User: The target is the DUF4333 domain-containing protein from Kibdelosporangium aridum.

Target sequence: MRWVLPLLLLMAACSNSTDGVPTPAPETEEKVLDGRNVEDGVKRILNERYSDNAESVTCPDDQPVKVGHTFTCDVTVSGEQRKVTITVRSEENAEYEVSQPQ

Starting nanobody, numbered sequentially like the target: QVQLQESGGGLVQPGGSLRLSCAASGSLSGLVEMGWYRQTPGNQRELVATIAIGGSTNYADSLKGRFTISRENAENTVYLQMNSLKPEDTAIYYCKYKLRVNSTASVSYWGQGTQVTVSS

Computed backbone of the complex, before any changes:
């Protein structure tokens, strides 16, 4: 009795990527800042850190929680319209920094 | 963990009507808002309509009176009724569900999009 079992070793070689850049998968889930909460937080930060009298703050809603993302809020400080820049610093805790009013 | 299934898109003649539906599956704990957005090639997604969990609605000014958003709580479904359709309404329509995850952040879930084409 001859046992000849051809072992077909199919090496699934990882094919080299073609010269094209892979298309990123569409994002169906996006972590965002609650704009109303950001307005409240900016107001607190302006009053506490910068000793400003922030009367109103208007921020865009649904800004992406991605480190380094920036956006602008409109503020009224001591009766003058100014702008602050918000910079996202942490994705996990949705932390951000607030600039001085300009 | 939330998946959205859009339906109701298609080809329609000017002046016609379509009703888009978006059904959600998965946990909707923290749901605060649902909405519809649309996108044409080379442009950002633009607001069409939103409905808050409490029932308040918001519409893009240019669409007010022609489009109506509504929801079905028992089915976790949001609808967009589109009337008096014009060629400029041609776009991919996306539904969005927004769920609060904590006091500072929410997660938005997007559907895959459904094509609406208005042409003679």

Nothing here has been assayed: all structures and effects on binding are a model's predictions.

What happens in the first trial, which mutates the binder's Ser103 to Arg?

Advisor: Predicted binding is about the same. This CDR3 residue hydrogen-bonds to the backbone of the target's Asn37 as either serine or arginine, and the added charge finds no salt bridge. The binder's Val107 also loses contact with the target's Lys31. The starting design remains the template, the running best on which each trial builds.

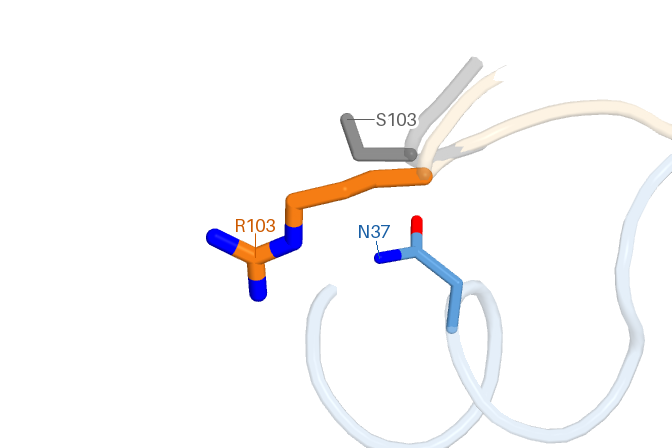
Ser103 to Arg beside Asn37, with the old side chain in gray, the new in orange and the target in blue. The close-ups each come from a single predicted structure, whose polar contacts are dashed; the text follows the consensus of the predictions, so the two can differ.

User: What about Arg100 to Pro, also in CDR3?

Advisor: The model finds it about as likely to bind, so the template stays. The arginine's salt bridge to the target's Asp34 disappears, and proline makes no steady contact. However, the binder adopts a different pose, so this says little about the bridge's value in the original one.

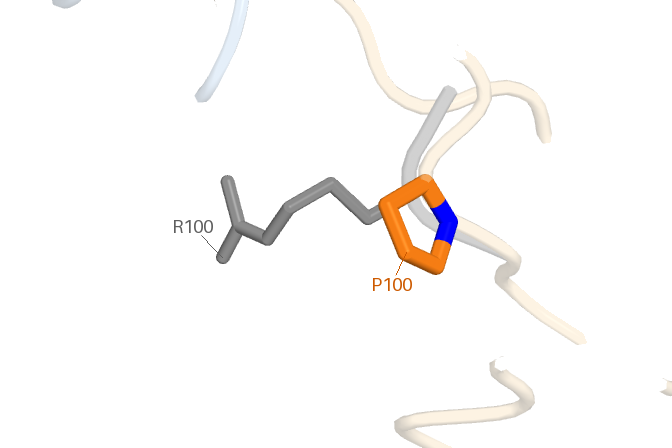
Arg100 to Pro, with the old binder laid onto the new pose and no target residue near enough to draw.

User: And Ser106 to Phe?

Advisor: Predicted binding is much stronger, and this becomes the template. Serine offered only a backbone-to-backbone hydrogen bond with Val32, on a target strand. Phenylalanine keeps it and lays its ring against the target's Val32 and Asp34. Covering that surface probably explains the gain, which comes even though the binder's Lys98 loses its salt bridge to the target's Asp61.

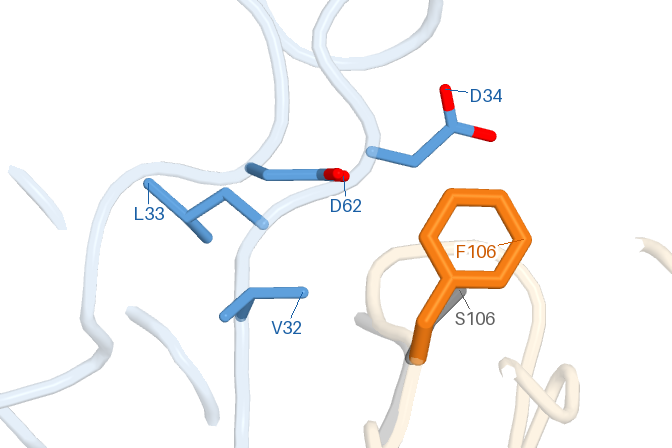
Ser106 to Phe, with the target's Val32, Leu33, Asp34 and Asp62.

User: How do Ser103 to Arg, Thr104 to Ala and Ala105 to Val fare together?

Advisor: This variant is more likely to bind, by the model, and all three mutations enter the template. Position 103 still bonds to the backbone of the target's Asn37. Ala104 keeps the main-chain bond to the target's Asp34 but gives up threonine's contact with Asn37, while Val105 rests against the target's Lys31 as alanine did. The binder's Val107 and Trp110 lose contact with the target's Lys31 and Glu30, respectively. These contacts don't explain the gain, and no single mutation can be credited.

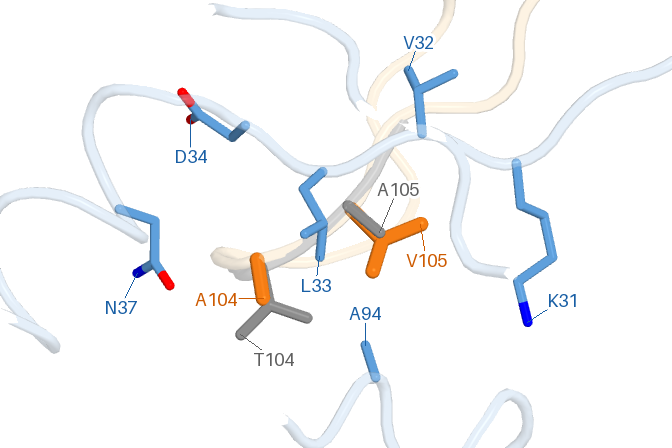
Thr104 to Ala and Ala105 to Val, with the target's Lys31, Val32, Leu33, Asp34, Asn37 and Ala94.

User: What does Ser108 to Thr do, further along CDR3?

Advisor: It leaves predicted binding essentially unchanged, and the template keeps serine. Threonine preserves the main-chain pairing with the target's Glu30, adds a hydrogen bond to that residue's backbone and touches the target's Val32. Extra contacts do not always bring a gain.

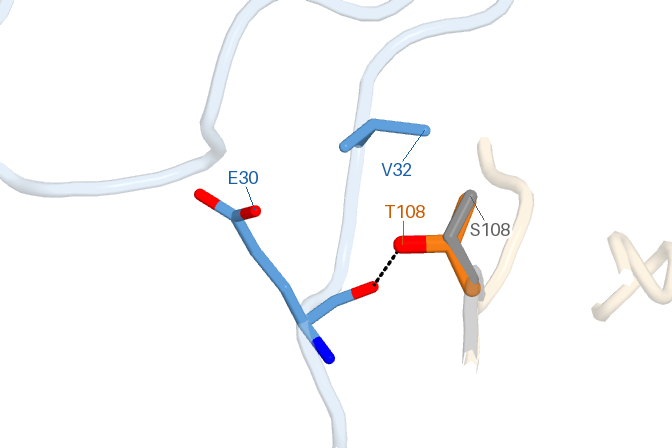
Ser108 to Thr, with the target's Glu30 and Val32.

User: And Ser108 to Ile?

Advisor: Predicted binding is stronger, so Ile108 joins the template. The backbone bond to the target's Glu30 remains, and the side chain now lies against the target's Val32. Threonine reached that valine too, so the difference may be that a larger side chain covers it better.

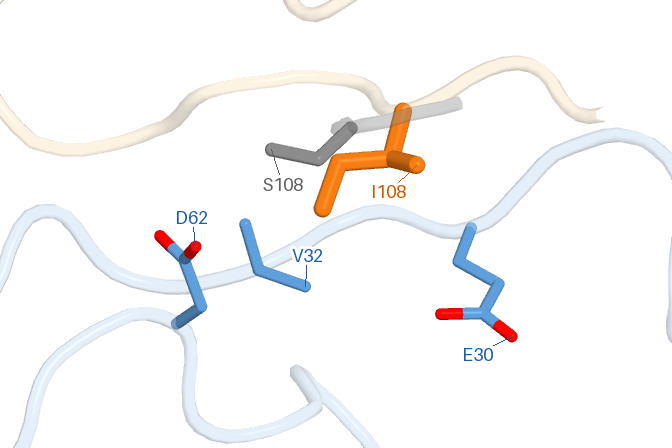
Ser108 to Ile, with the target's Glu30, Val32 and Asp62.

User: What comes of Phe106 to Pro?

Advisor: The design is far less likely to bind, by the model, which cannot place it on the target with confidence. Proline lacks both the aromatic ring and a backbone NH, so it probably spoils the hydrogen bonding to the target's Val32 as well as the packing. Phe106 stays.

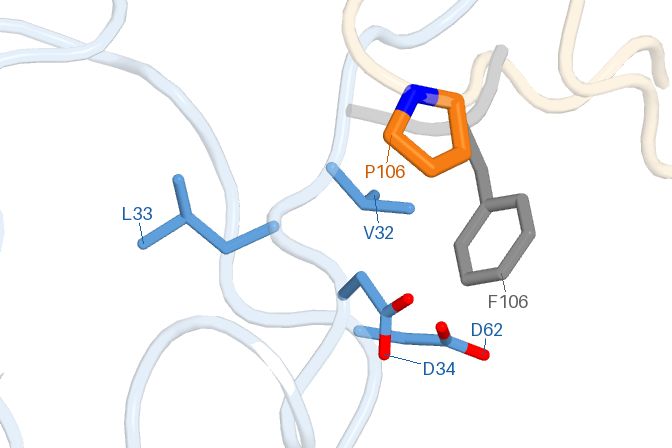
Phe106 to Pro, with the variant laid onto the earlier design's pose beside the target's Val32, Leu33, Asp34 and Asp62.

User: How about Ile108 to His?

Advisor: Predicted binding holds steady, and the template retains isoleucine. Histidine keeps the backbone bond to the target's Glu30 and the contact with Val32, and also reaches the target's Asp62. Since a polar ring does about as well as isoleucine, size may matter more here than a purely hydrocarbon side chain.

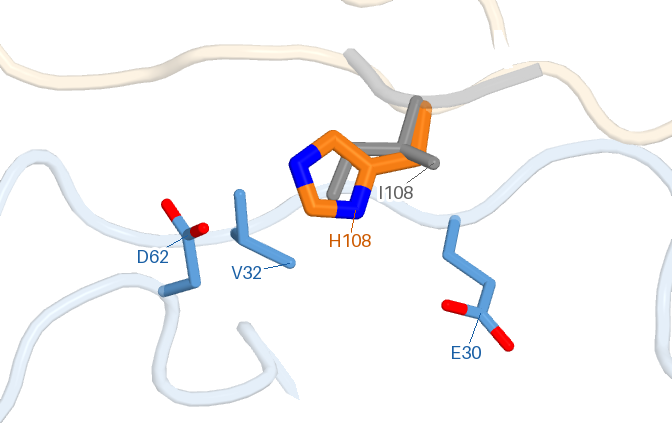
Ile108 to His, with the target's Glu30, Val32 and Asp62.

User: What if Lys98, near the start of CDR3, goes to Ala?

Advisor: Predicted binding is weaker, so Lys98 is kept. Lysine forms a salt bridge with Asp62 in a target loop, whereas the short, uncharged alanine makes no lasting contact. Losing that charge pair is the likely cost.

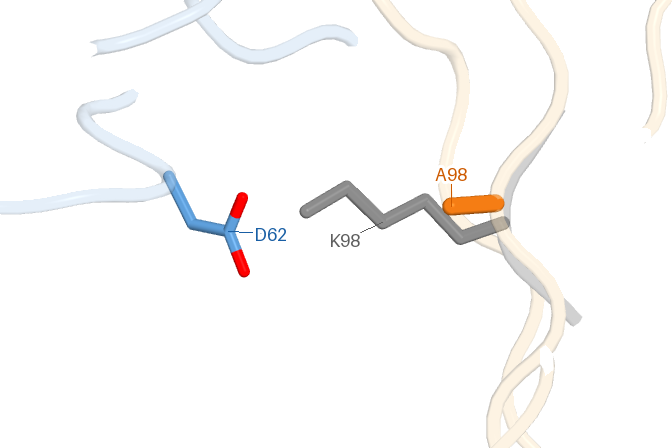
Lys98 to Ala, with the target's Asp62.

User: And Val107 to Ile?

Advisor: The model sees no real change in the likelihood of binding, and valine stays. Both of these CDR3 side chains lean against the target's Glu29, and the extra carbon finds no new partner.

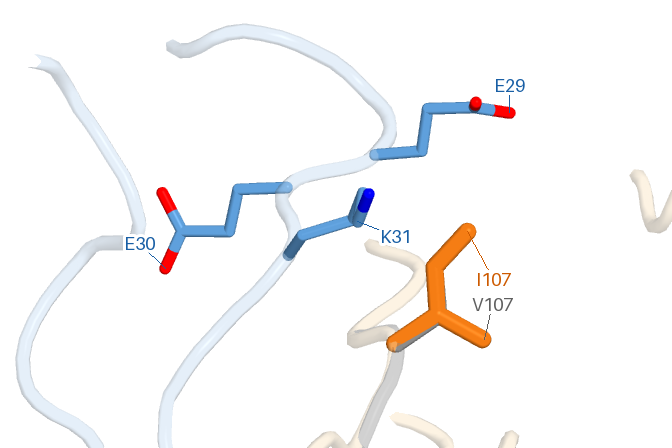
Val107 to Ile, with the target's Glu29, Glu30 and Lys31.

User: What does Lys96 to Asn do?

Advisor: Predicted binding is much as before, leaving the template alone. This CDR3 lysine also forms a salt bridge with the target's Asp62, and asparagine has no steady contact to replace it. The two lysines thus seem unequal: Lys98 may satisfy the aspartate well enough without Lys96.

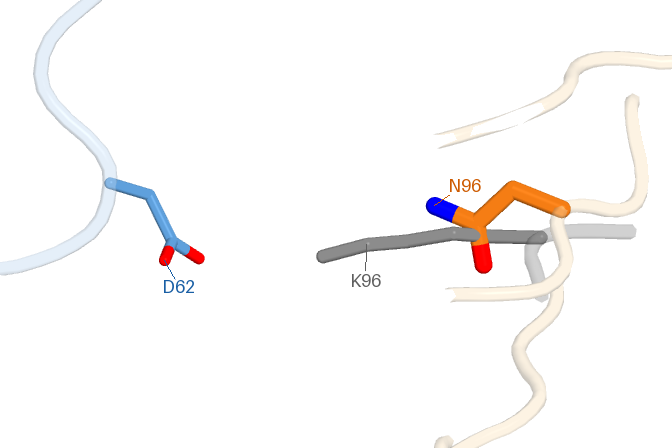
Lys96 to Asn, with the target's Asp62.

User: How does Arg100 to Ser fare?

Advisor: It makes predicted binding much weaker, and Arg100 remains. The salt bridge to the target's Asp34 is lost, serine makes no stable contact, and the pose shifts. Proline lost that bridge without penalty, but in an earlier template and a different pose. The arginine may therefore anchor this particular arrangement without being essential to every one.

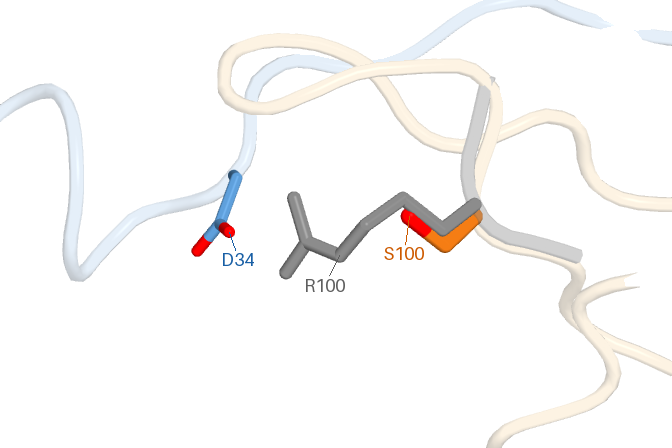
Arg100 to Ser, with the target's Asp34.

User: What about Phe106 to Gly?

Advisor: By the model, it is less likely to bind, so the template is unchanged. Glycine keeps the backbone bond to the target's Val32 but loses the ring's packing against Val32 and Asp34. The pose shifts, and the binder's Lys98 gains a salt bridge to the target's Asp61 and closer contact with Asp62, without making up the loss. The ring itself seems to matter, and the surviving backbone bond may be why glycine costs less than proline.

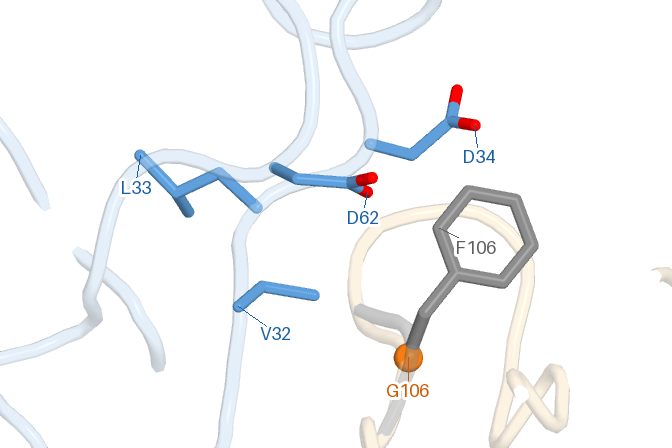
Phe106 to Gly, with the target's Val32, Leu33, Asp34 and Asp62.

User: What happens with Arg100 to Ser, Ile108 to Phe and Tyr109 to Lys combined?

Advisor: Predicted binding is far weaker, and none is carried forward. The bridge to the target's Asp34 goes and the pose shifts. Phe108 keeps isoleucine's contacts and adds the target's Asp62, while Lys109 lies against the target's Glu29 as tyrosine did, without a salt bridge. Arg100 to Ser was very costly alone and could account for the result, so the other two are hard to judge.

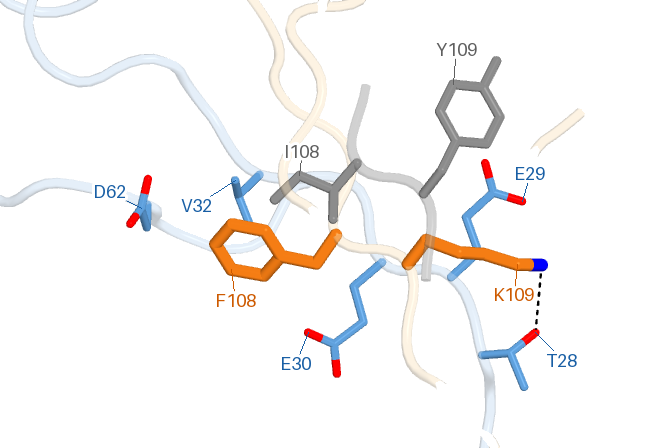
Ile108 to Phe and Tyr109 to Lys, with the target's Thr28, Glu29, Glu30, Val32 and Asp62.

User: And Val107 to Leu?

Advisor: This design is about as likely to bind as the template, by the model, so Val107 stays. Leucine still touches the target's Glu29 and extends to its Lys31, with no evident benefit. Valine, isoleucine and leucine look interchangeable here.

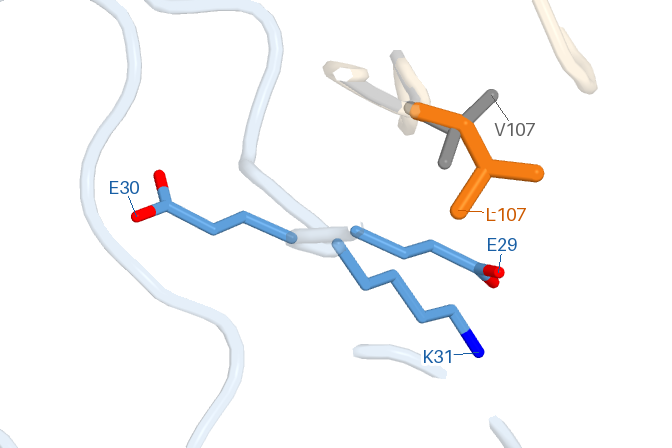
Val107 to Leu, with the target's Glu29, Glu30 and Lys31.

User: What does Arg103 to Lys change?

Advisor: Predicted binding hardly moves, and arginine is retained. In this template, Arg103 only grazes the target's Asp34 and Asn37, whereas lysine hydrogen-bonds to the backbone of Asn37. Together with the neutral swap from serine, this suggests the side chain matters little.

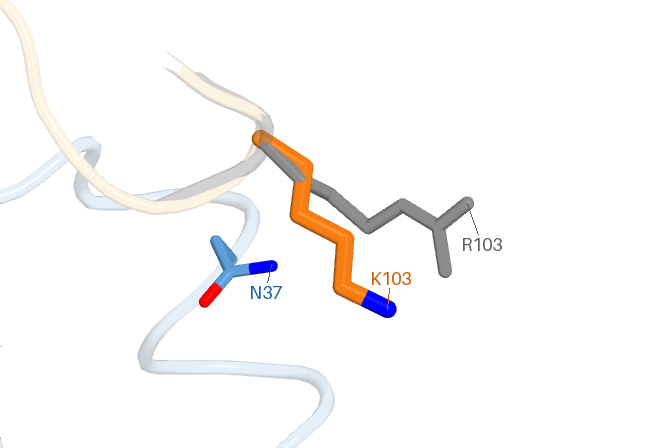
Arg103 to Lys, with the target's Asn37.

User: How about Lys98 to Glu?

Advisor: The model makes this one less likely to bind, so lysine stays. The salt bridge to the target's Asp62 gives way to two negative charges close together. Alanine was also unfavorable, so the missing positive charge may explain the loss, with repulsion possibly contributing.

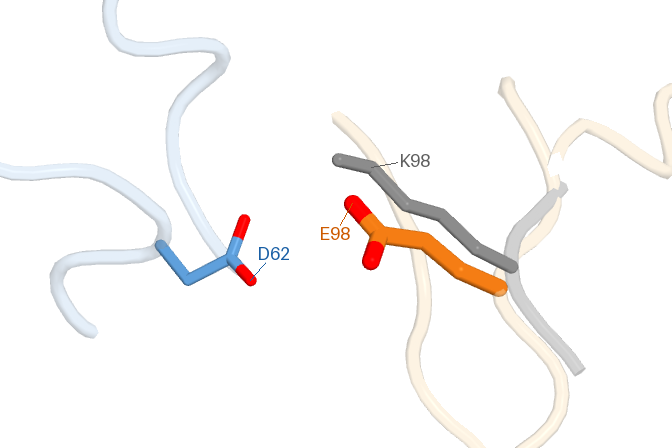
Lys98 to Glu, with the target's Asp62.

User: And Val105 to Trp, Phe106 to Leu and Val107 to Lys together?

Advisor: Predicted binding is much weaker, and the template stands. Trp105 still meets the target's Lys31, Leu106 keeps the backbone bond to Val32 and touches Val32 and Asp34, and Lys107 turns a packing contact with the target's Glu29 into a salt bridge. The contacts don't explain the drop, and no mutation can be singled out.

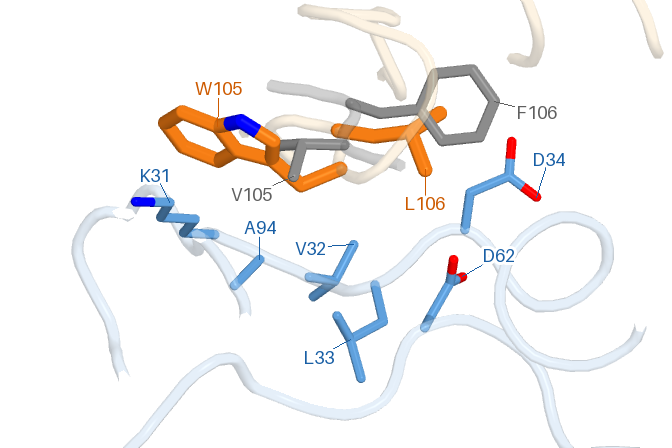
Phe106 to Leu and Val105 to Trp, with the target's Lys31, Val32, Leu33, Asp34, Asp62 and Ala94.

User: Which design comes out best overall?

Advisor: It is the template carrying Ser103 to Arg, Thr104 to Ala, Ala105 to Val, Ser106 to Phe and Ser108 to Ile. Its predicted binding is much stronger than the starting design's, and its interface is modelled with confidence.

Final sequence: QVQLQESGGGLVQPGGSLRLSCAASGSLSGLVEMGWYRQTPGNQRELVATIAIGGSTNYADSLKGRFTISRENAENTVYLQMNSLKPEDTAIYYCKYKLRVNRAVFVIYWGQGTQVTVSS

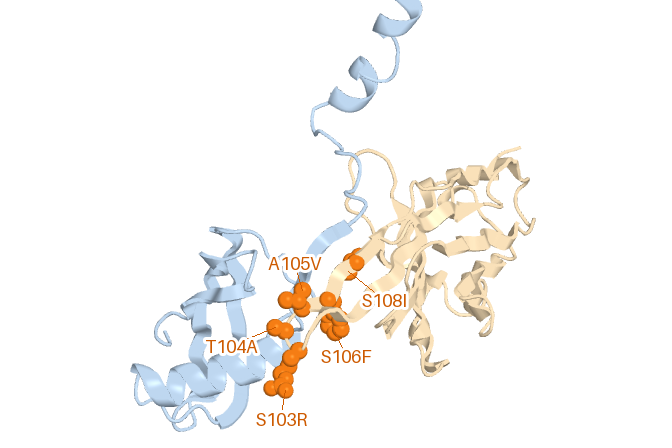
The whole final complex, with the target in pale blue, the binder in pale orange and side chains that differ from the start as orange spheres.

User: What does this target want from a binder?

Advisor: The predictions favor a CDR3 that runs along the target's strand like an added strand of a sheet. The backbones of the binder's Ala104, Phe106, Ile108 and framework Trp110 pair with the target's Asp34, Val32, Glu30 and Thr28, respectively.

On that base, they favor covering the target's Val32 with phenylalanine at binder position 106 and a sizeable residue such as isoleucine or histidine at 108. They also favor positive charges facing the target's aspartates: Lys98 for Asp62 and, in this pose, Arg100 for Asp34.

Binder positions 96 and 103 tolerate the single swaps tried, and 107 accepts any of the three branched hydrocarbon side chains. The binder's Val105 and Tyr109 meet the target's Lys31 and Glu29, and framework Arg45 and Tyr94 meet its Pro26, but none of these is tested alone.

The predictions argue against proline or glycine at 106, alanine or glutamate at 98, serine at 100, and the combination of Trp105, Leu106 and Lys107.